How does an antibody grip a surface where acidic, basic and oily side chains sit side by side? Covering the oily groups is useful, but burying a charge without a partner is costly. That is the problem posed by this patch of loops and helices on bacterial 2-amino-4-hydroxy-6-hydroxymethyldihydropteridine diphosphokinase, an enzyme of folate synthesis. Every structure and binding outcome here is computed, and none is measured.

The target sequence: MNRVVVGIGSNTADRDKRMAAAVDYFSASFSDVVVSSIYETLEWSGRYAPYLNCVAEGLTYRPIEEITDELKQYEIDNGRTPEMKLTGAVTIDMDIVLWNDEVIRPVDMEREYFRRGYDQLNGSSR

The starting antibody Fv: VH: EVQLQQSGAELARPGASVKLSCKASGYTFTSYNTQWVKQRPGQGLEWIGAIYPTYGLTRYIQNFKGKATLTADKSSSTAYMQLSSLASEDSAVYYCARFVLENGRVPIDYWGQGTSVTVSS VL: DIVMTQSPASLSMAIGEKVTIRCITSTDIDNNLNWYQQKPGEPPKLLISEATFLAPGVPSRFSSSGYGTDFVFTIENMLSEDVADYYCLQIHIAPLTFGGGTKLEIK

Predicted complex (target, then binder):
Amino acid sequence: MNRVVVGIGSNTADRDKRMAAAVDYFSASFSDVVVSSIYETLEWSGRYAPYLNCVAEGLTYRPIEEITDELKQYEIDNGRTPEMKLTGAVTIDMDIVLWNDEVIRPVDMEREYFRRGYDQLNGSSR
Amino acid sequence: EVQLQQSGAELARPGASVKLSCKASGYTFTSYNTQWVKQRPGQGLEWIGAIYPTYGLTRYIQNFKGKATLTADKSSSTAYMQLSSLASEDSAVYYCARFVLENGRVPIDYWGQGTSVTVSS
Amino acid sequence: DIVMTQSPASLSMAIGEKVTIRCITSTDIDNNLNWYQQKPGEPPKLLISEATFLAPGVPSRFSSSGYGTDFVFTIENMLSEDVADYYCLQIHIAPLTFGGGTKLEIK
């Protein structure tokens, strides 16, 4: 069984609905799912609308490559485009941050939008 | 002001080990990852790995698993890299760095000055 | 691991000319690409982060664009001080990977 930890975020006008749908999708896709609270973070530059974020953890027998492809497809199916990303609008992001004990996305490990939710699931000390 | 101060040059024999240090100042060491980069003479940059002190995690690129060991001392704000079983291909300059987008509005990296390791064959 | 194909490997340009360096990634990295300059005997210096954002103190003649897998770095009006090696770095997925580098020289 592989442990997957995903950061989830949305900053569009319908972000509440986007976050709820993504959590439901994650919960249906993995076993033993645990999800942090959904919390708001400010985009540091002031250029973009504030995000809602959370962190979700689950288990799977499937390899990381398959999960990566499925999460990417979920984002595409839910309105992600390169043009939208360039304007700072994020309909939904679902990014693998940790796989078992390996860091996949090092930048996220330094950011409040991920650390706040992750610390809820696993405590601040390890 | 932020600084990453690296230890001095190392001369080693094949098969030996060396331990390089990278002392951070001017920022909260545990809030950031410390990256390590290799550069052989006349060659490009090669990422070795990173240490995530708050979570006690390390990540290495495959070629450096078993070769490099990353550790940190939180009380002295110092990151370490031990290179084991040294061979001639390990002769290089080794950098430590902080690759973080500080607040995202001011893109700032910090790099140490580099430590030269020479393995006499 | 994400493969970074940087081109050209070397480039000779006259002062005042436009420099173009490309970085192609083996998979989509969004805008998570940094550009670095390195002069002999010095550590690399960050020029551009997240494909488009200039670091403090970097002249406006430096710019970059791209998203996904195809990224372009540009120096308008090359100066003698721009002689250096240039590298792209993806910061999207660990392990982080550098491009092979571009040696820029004056013609």
């Amino acid at each position: 069984m592989n442990r997957v930890v995903v950061g989830i975020g949305s900053n569009t006008a319908d972000r509440d609905k986007r976050m709820a749908a993504a959590v439901d999708y994650f919960s249906a896709s993995f076993s033993d799912v645990v999800v942090s609270s959904i919390y708001e973070t400010l985009e540091w530059s002031g250029r973009y609308a504030p995000y809602l974020n959370c962190v979700a953890e689950g288990l799977t027998y499937r390899p990381i490559e398959e999960i990566t492809d499925e999460l990417k497809q979920y984002e595409i199916d839910n309105g992600r485009t390169p043009e939208m990303k360039l304007t700072g609008a994020v309909t939904i992001d679902m990014d693998i941050v940790l796989w078992n004990d390996e860091v996949i996305r090092p930048v996220d490990m330094e950011r409040e939008y991920f650390r706040r939710g992750y610390d809820q699931l696993n405590g601040s000390s390890r | 002001e932020v600084q990453l101060q690296q230890s001095g040059a190392e001369l080693a024999r094949p098969g030996a080990s060396v331990k390089l240090s990278c002392k951070a100042s001017g920022y909260t060491f545990t809030s950031y990852n410390t990256q390590w980069v290799k550069q052989r003479p006349g060659q490009g940059l090669e990422w070795i790995g990173a240490i995530y002190p708050t979570y006690g995690l390390t990540r290495y690129i495959q070629n450096f698993k078993g070769k490099a060991t990353l550790t940190a001392d939180k009380s002295s704000s110092t990151a370490y890299m031990q290179l084991s079983s040294l061979a001639s291909e390990d002769s290089a300059v080794y950098y430590c760095a902080r690759f973080v987008l500080e607040n995202g509005r001011v893109p700032i990296d910090y790099w140490g000055q580099g430590t030269s390791v020479t393995v006499s064959s | 691991d994400i493969v970074m194909t940087q081109s050209p490997a070397s480039l000779s340009m006259a002062i005042g000319e436009k420099v173009t360096i490309r970085c192609i990634t083996s998979t989509d990295i969004d805008n998570n690409l940094n550009w670095y300059q390195q002069k002999p005997g010095e550590p690399p210096k960050l020029l551009i982060s997240e494909a488009t954002f200039l670091a403090p103190g970097v002249p406006s003649r430096f710019s970059s664009s791209g998203y996904g897998t195809d990224f372009v770095f540009t120096i308008e009006n090359m100066l003698s001080e721009d002689v250096a090696d240039y590298y792209c770095l993806q910061i999207h997925i660990a392990p982080l990977t550098f491009g092979g580098g571009t040696k820029l020289e004056i013609k």

Heavy and light chain residues carry the prefixes H: and L:, target residues have none, and numbering is sequential along each chain. Each trial is compared with the parent sequence, the best design up to that point.

Q: What does H:N33D, in CDR-H1, do in the first trial?

A: It is predicted to bind far worse. The asparagine hydrogen bonds to E110 and rests against it, whereas the variant cannot be placed reliably on the target. Aspartate probably fails because it replaces a hydrogen bond donor with a negative charge beside another acid.

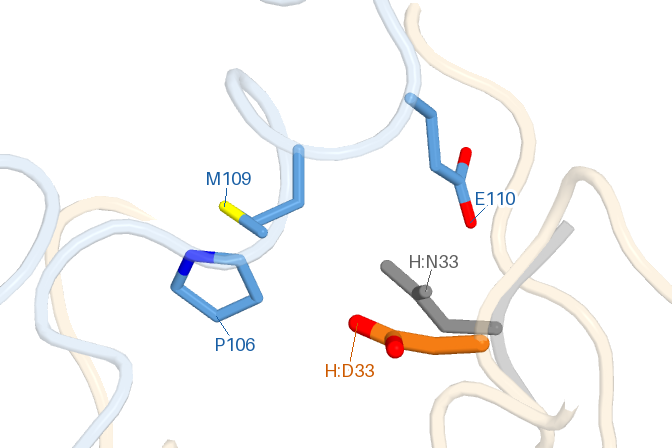
H:N33D laid onto the earlier design's pose near P106, M109 and E110, with the old side chain gray, the new one orange and target residues blue. The close-ups each come from a single predicted structure, whose polar contacts are dashed; the discussion ignores those that don't recur across predictions.

Q: How does H:R59W, in CDR-H2, fare?

A: The calculation strongly disfavors it. Arginine lies along E102, forms a salt bridge with it and hydrogen bonds to the V103 backbone. With tryptophan, no dependable binding arrangement emerges, plausibly because a rigid, neutral ring cannot replace that reach and charge.

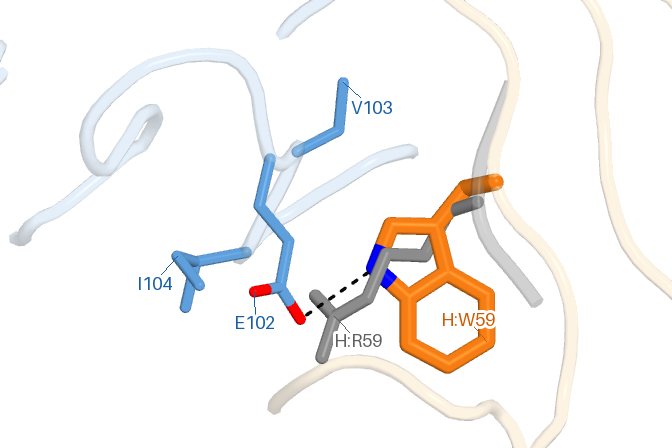
H:R59W beside E102, V103 and I104.

Q: What about L:N31S and L:L33F together, in CDR-L1?

A: The pair is predicted to bind better and enters the parent sequence. L:N31 only grazes K85, and neither new residue keeps a steady hold on the target. Elsewhere, H:L57 gains contact with L98, and H:L101 with P106 and V107, while L:D28 loses K72, L:I91 loses V107 and L:H92 loses R105. The effect looks indirect, and neither substitution can be credited alone.

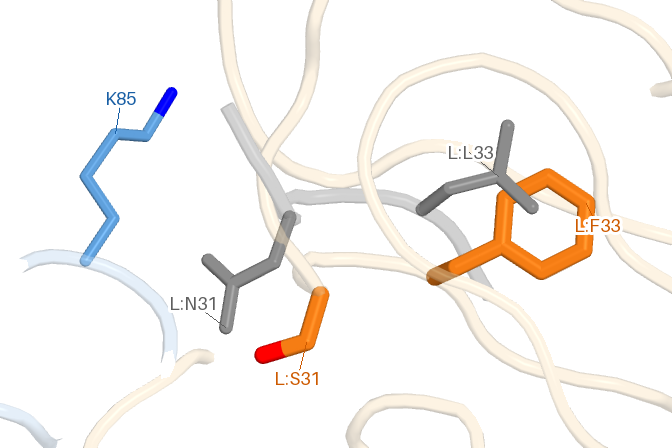
L:N31S and L:L33F, shown with K85.

Q: What follows from L:A94T, in CDR-L3?

A: The score is essentially unchanged, so the parent sequence stays. Threonine keeps alanine's backbone hydrogen bond with I104 and its packing on P106, and adds a hydrogen bond to the V103 backbone. Lost contacts of H:E102 with V107 and L:Y67 with L86 may offset that gain.

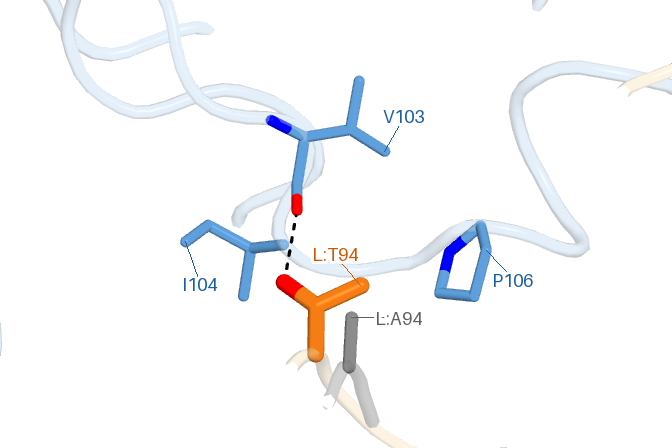
L:A94T beside V103, I104 and P106.

Q: And H:T58P, in CDR-H2?

A: It is far inferior by the score. Threonine merely brushes D101, yet the proline variant has no trustworthy modelled complex. Proline restricts the backbone and removes its amide hydrogen, which may distort the segment carrying H:R59.

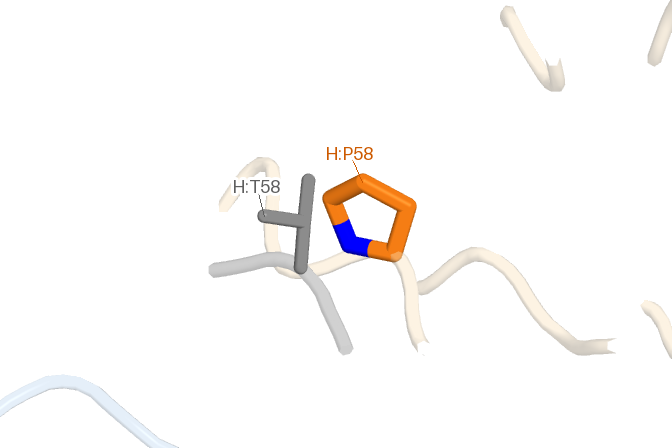
H:T58P, with no target residue close enough to draw.

Q: What is the effect of H:Y52L, in the same loop?

A: Predicted binding is worse. Leucine packs against M109 as tyrosine does, while L:E50 gains contact with W44 and H:E102 loses V107. These changes explain little, though the broad aromatic ring may fill the space better.

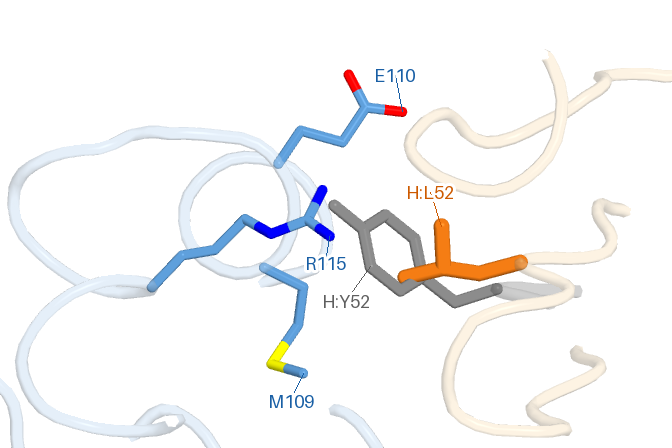
H:Y52L near M109, E110 and R115.

Q: How does H:Y52M compare with the parent sequence?

A: The calculation disfavors it too. Methionine only skims M109, E110 and R115, and although L:D30 gains K85, the CDR-H3 contacts of H:L101 with P106 and H:E102 with V107 disappear. Both replacements suggest that hydrophobicity alone cannot stand in for tyrosine.

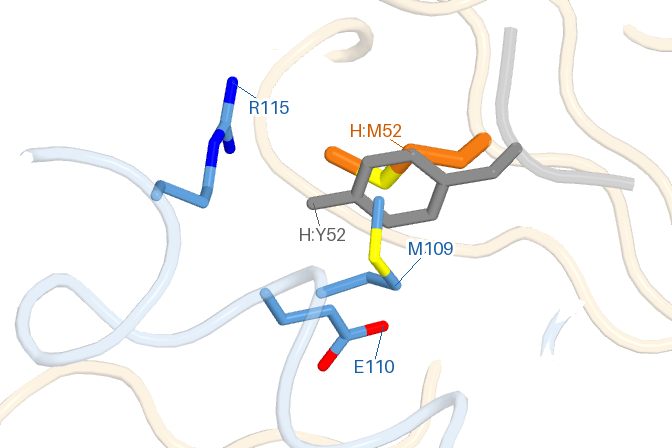
H:Y52M near M109, E110 and R115.

Q: What happens with H:R105S, in CDR-H3?

A: This variant is predicted to bind worse. The arginine has no stable target contact in this parent sequence, and serine just grazes W44, so the contacts leave the decline unexplained.

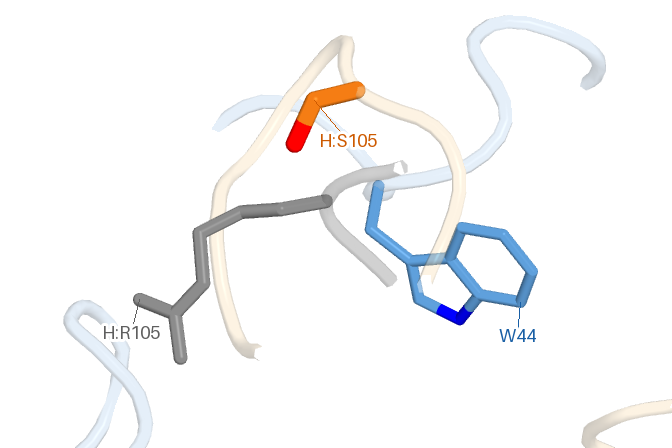
H:R105S near W44, with the old binder laid onto the new pose.

Q: Where does L:H92Q, in CDR-L3, land?

A: It is about level by the score and is not kept. Histidine lightly touches R105 and P106, and glutamine does the same while also brushing I104. L:I91 regains V107, but heavy chain contacts with L98, P106 and V107 lapse. This peripheral position seems to accept either polar residue.

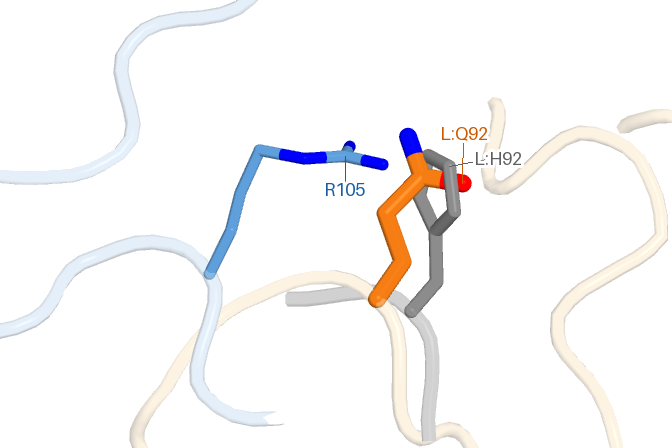
L:H92Q beside the target's R105.

Q: What comes of H:G104Y, in CDR-H3?

A: It is disfavored by the calculation. Neither residue holds the target steadily. L:E50 gains W44 and a salt bridge to R111, and L:I91 gains V107, but H:Y55 loses its hydrogen bond to R115 and CDR-H3 contacts with P106 and V107 are lost. The loop may need glycine's backbone freedom.

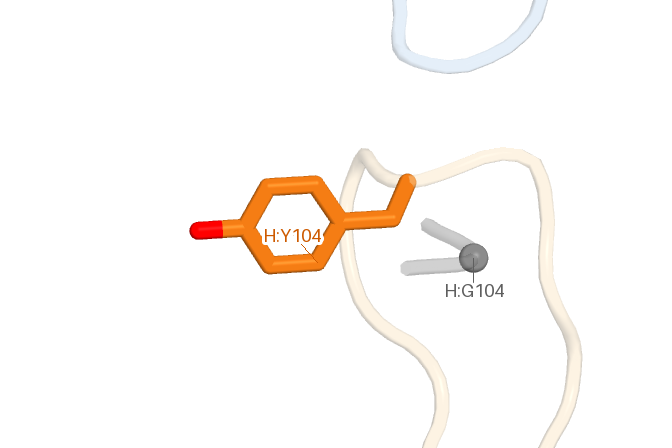
H:G104Y, with the old binder laid onto the new pose and no target residue close enough to draw.

Q: What does H:P107S do in that loop?

A: It is predicted to bind far better and joins the parent sequence. Neither proline nor serine makes steady target contact, but H:F99 now packs on P106 and E110, and the H:G104 backbone hydrogen bonds to R111. In exchange, H:S31 loses its backbone bond to R115, and H:N33 its backbone bond and packing with E110. Removing proline's constraint probably lets CDR-H3 settle more closely onto the target.

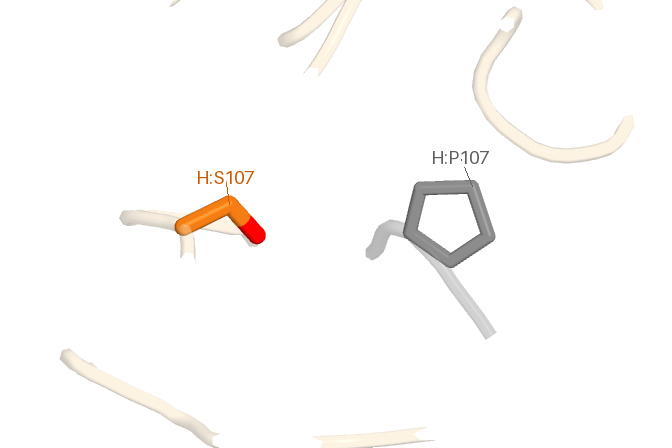
H:P107S, with the old binder laid onto the new pose and no target residue close enough to draw.

Q: How does L:A94T fare in this parent sequence?

A: Now it is superior by the score and is carried forward. Here alanine offers only the backbone bond with I104. Threonine keeps it and adds both P106 packing and a hydrogen bond to the V103 backbone, while H:F99 gains V107. The contrast with its earlier trial suggests that its value depends on how neighboring loops sit.

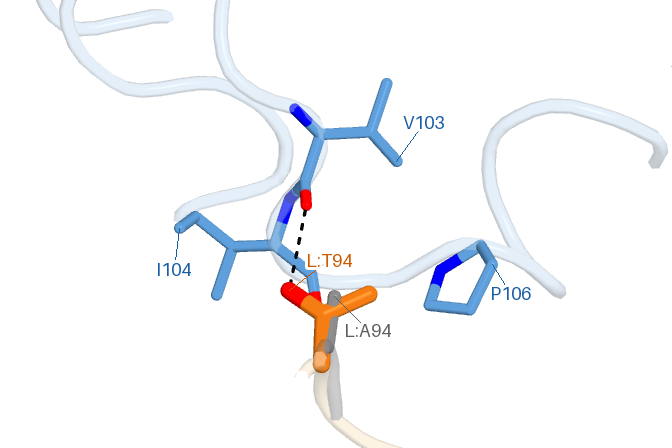
L:A94T with V103, I104 and P106.

Q: What about H:R105I combined with H:V106K, in CDR-H3?

A: Together they are predicted to bind far worse. Isoleucine gives up arginine's faint touch on R111, and lysine takes over valine's packing on V107. H:L101 gains V107, but L:N32 loses it, and R111 loses both its hydrogen bond with H:G104 and its salt bridge with L:E50. The loop may be displaced, though the blame cannot be divided between the substitutions.

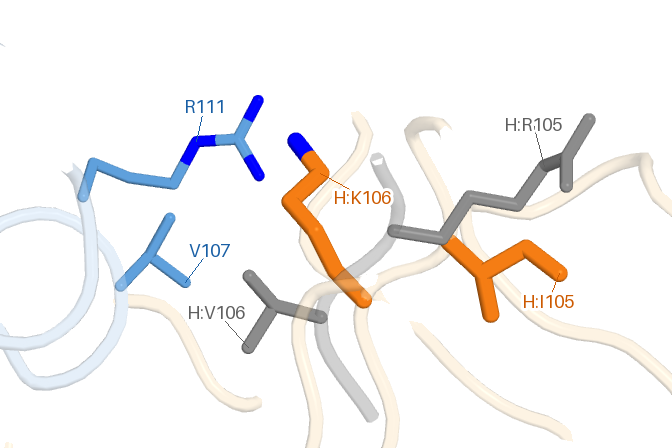
H:R105I and H:V106K near V107 and R111.

Q: How does H:L101H, also in CDR-H3, turn out?

A: It is inferior by the score. Histidine keeps leucine's packing on E110 and adds hydrogen bonds to the E110 backbone and to R111, while H:F99 loses V107. The new bonds may not repay the lost packing and the cost of stripping water from a polar ring.

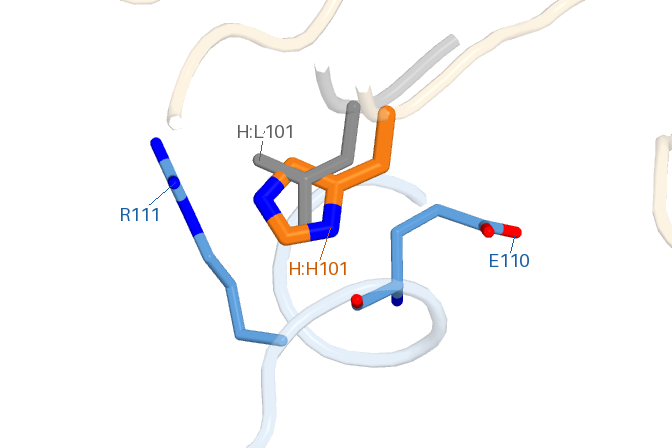
H:L101H beside E110 and R111.

Q: What results from pairing H:Y55I, in CDR-H2, with L:I91L, in CDR-L3?

A: The calculation strongly disfavors the pair. Tyrosine packs on M109 and Y118 and hydrogen bonds to R115 and D119, whereas isoleucine forms neither bond and scarcely reaches M109 and Y118. At L:91, firm packing on V107 fades to a light touch on P106 and V107. Either loss could contribute.

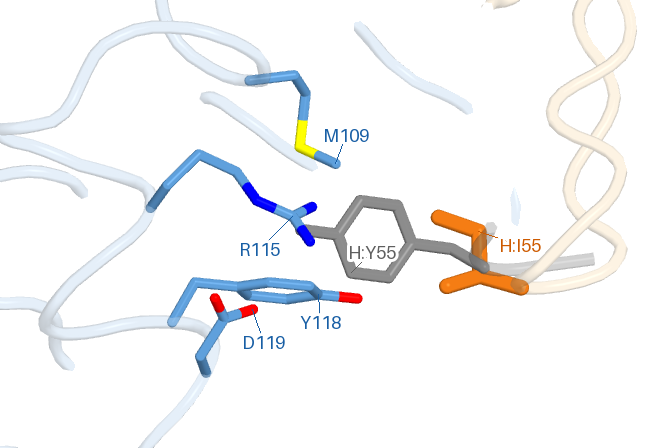
H:Y55I near M109, R115, Y118 and D119.

The best design carries H:P107S, L:N31S, L:L33F and L:A94T, and is predicted to bind far better than the start, with a confidently modelled interface.

Its sequence: VH: EVQLQQSGAELARPGASVKLSCKASGYTFTSYNTQWVKQRPGQGLEWIGAIYPTYGLTRYIQNFKGKATLTADKSSSTAYMQLSSLASEDSAVYYCARFVLENGRVSIDYWGQGTSVTVSS VL: DIVMTQSPASLSMAIGEKVTIRCITSTDIDSNFNWYQQKPGEPPKLLISEATFLAPGVPSRFSSSGYGTDFVFTIENMLSEDVADYYCLQIHITPLTFGGGTKLEIK

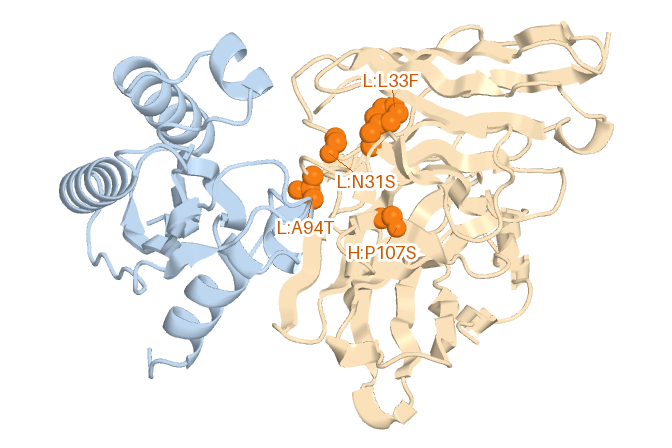
The final complex, with the target pale blue, the binder pale orange and side chains that differ from the start as orange spheres.

For this target, the predictions favor hydrophobic cover over P106 and V107, supplied by H:F99, H:V106 and L:I91, with leucine at H:101 against E110. They favor a neutral hydrogen bond donor at H:33 for E110, arginine at H:59 for E102, and tyrosine at H:52. The modelled interface also uses the ring and hydroxyl of H:Y55 for M109, Y118, R115 and D119, and acidic light chain residues for K85 and R111.

Loop shape appears to matter as well: the calculation prefers glycine at H:104, arginine at H:105 and serine at H:107, and in that setting threonine at L:94 against the V103 and I104 backbone. It disfavors an acid facing E110, tryptophan at H:59, proline at H:58 or H:107, aliphatic replacements for H:Y52, and histidine at H:101 despite its added hydrogen bonds.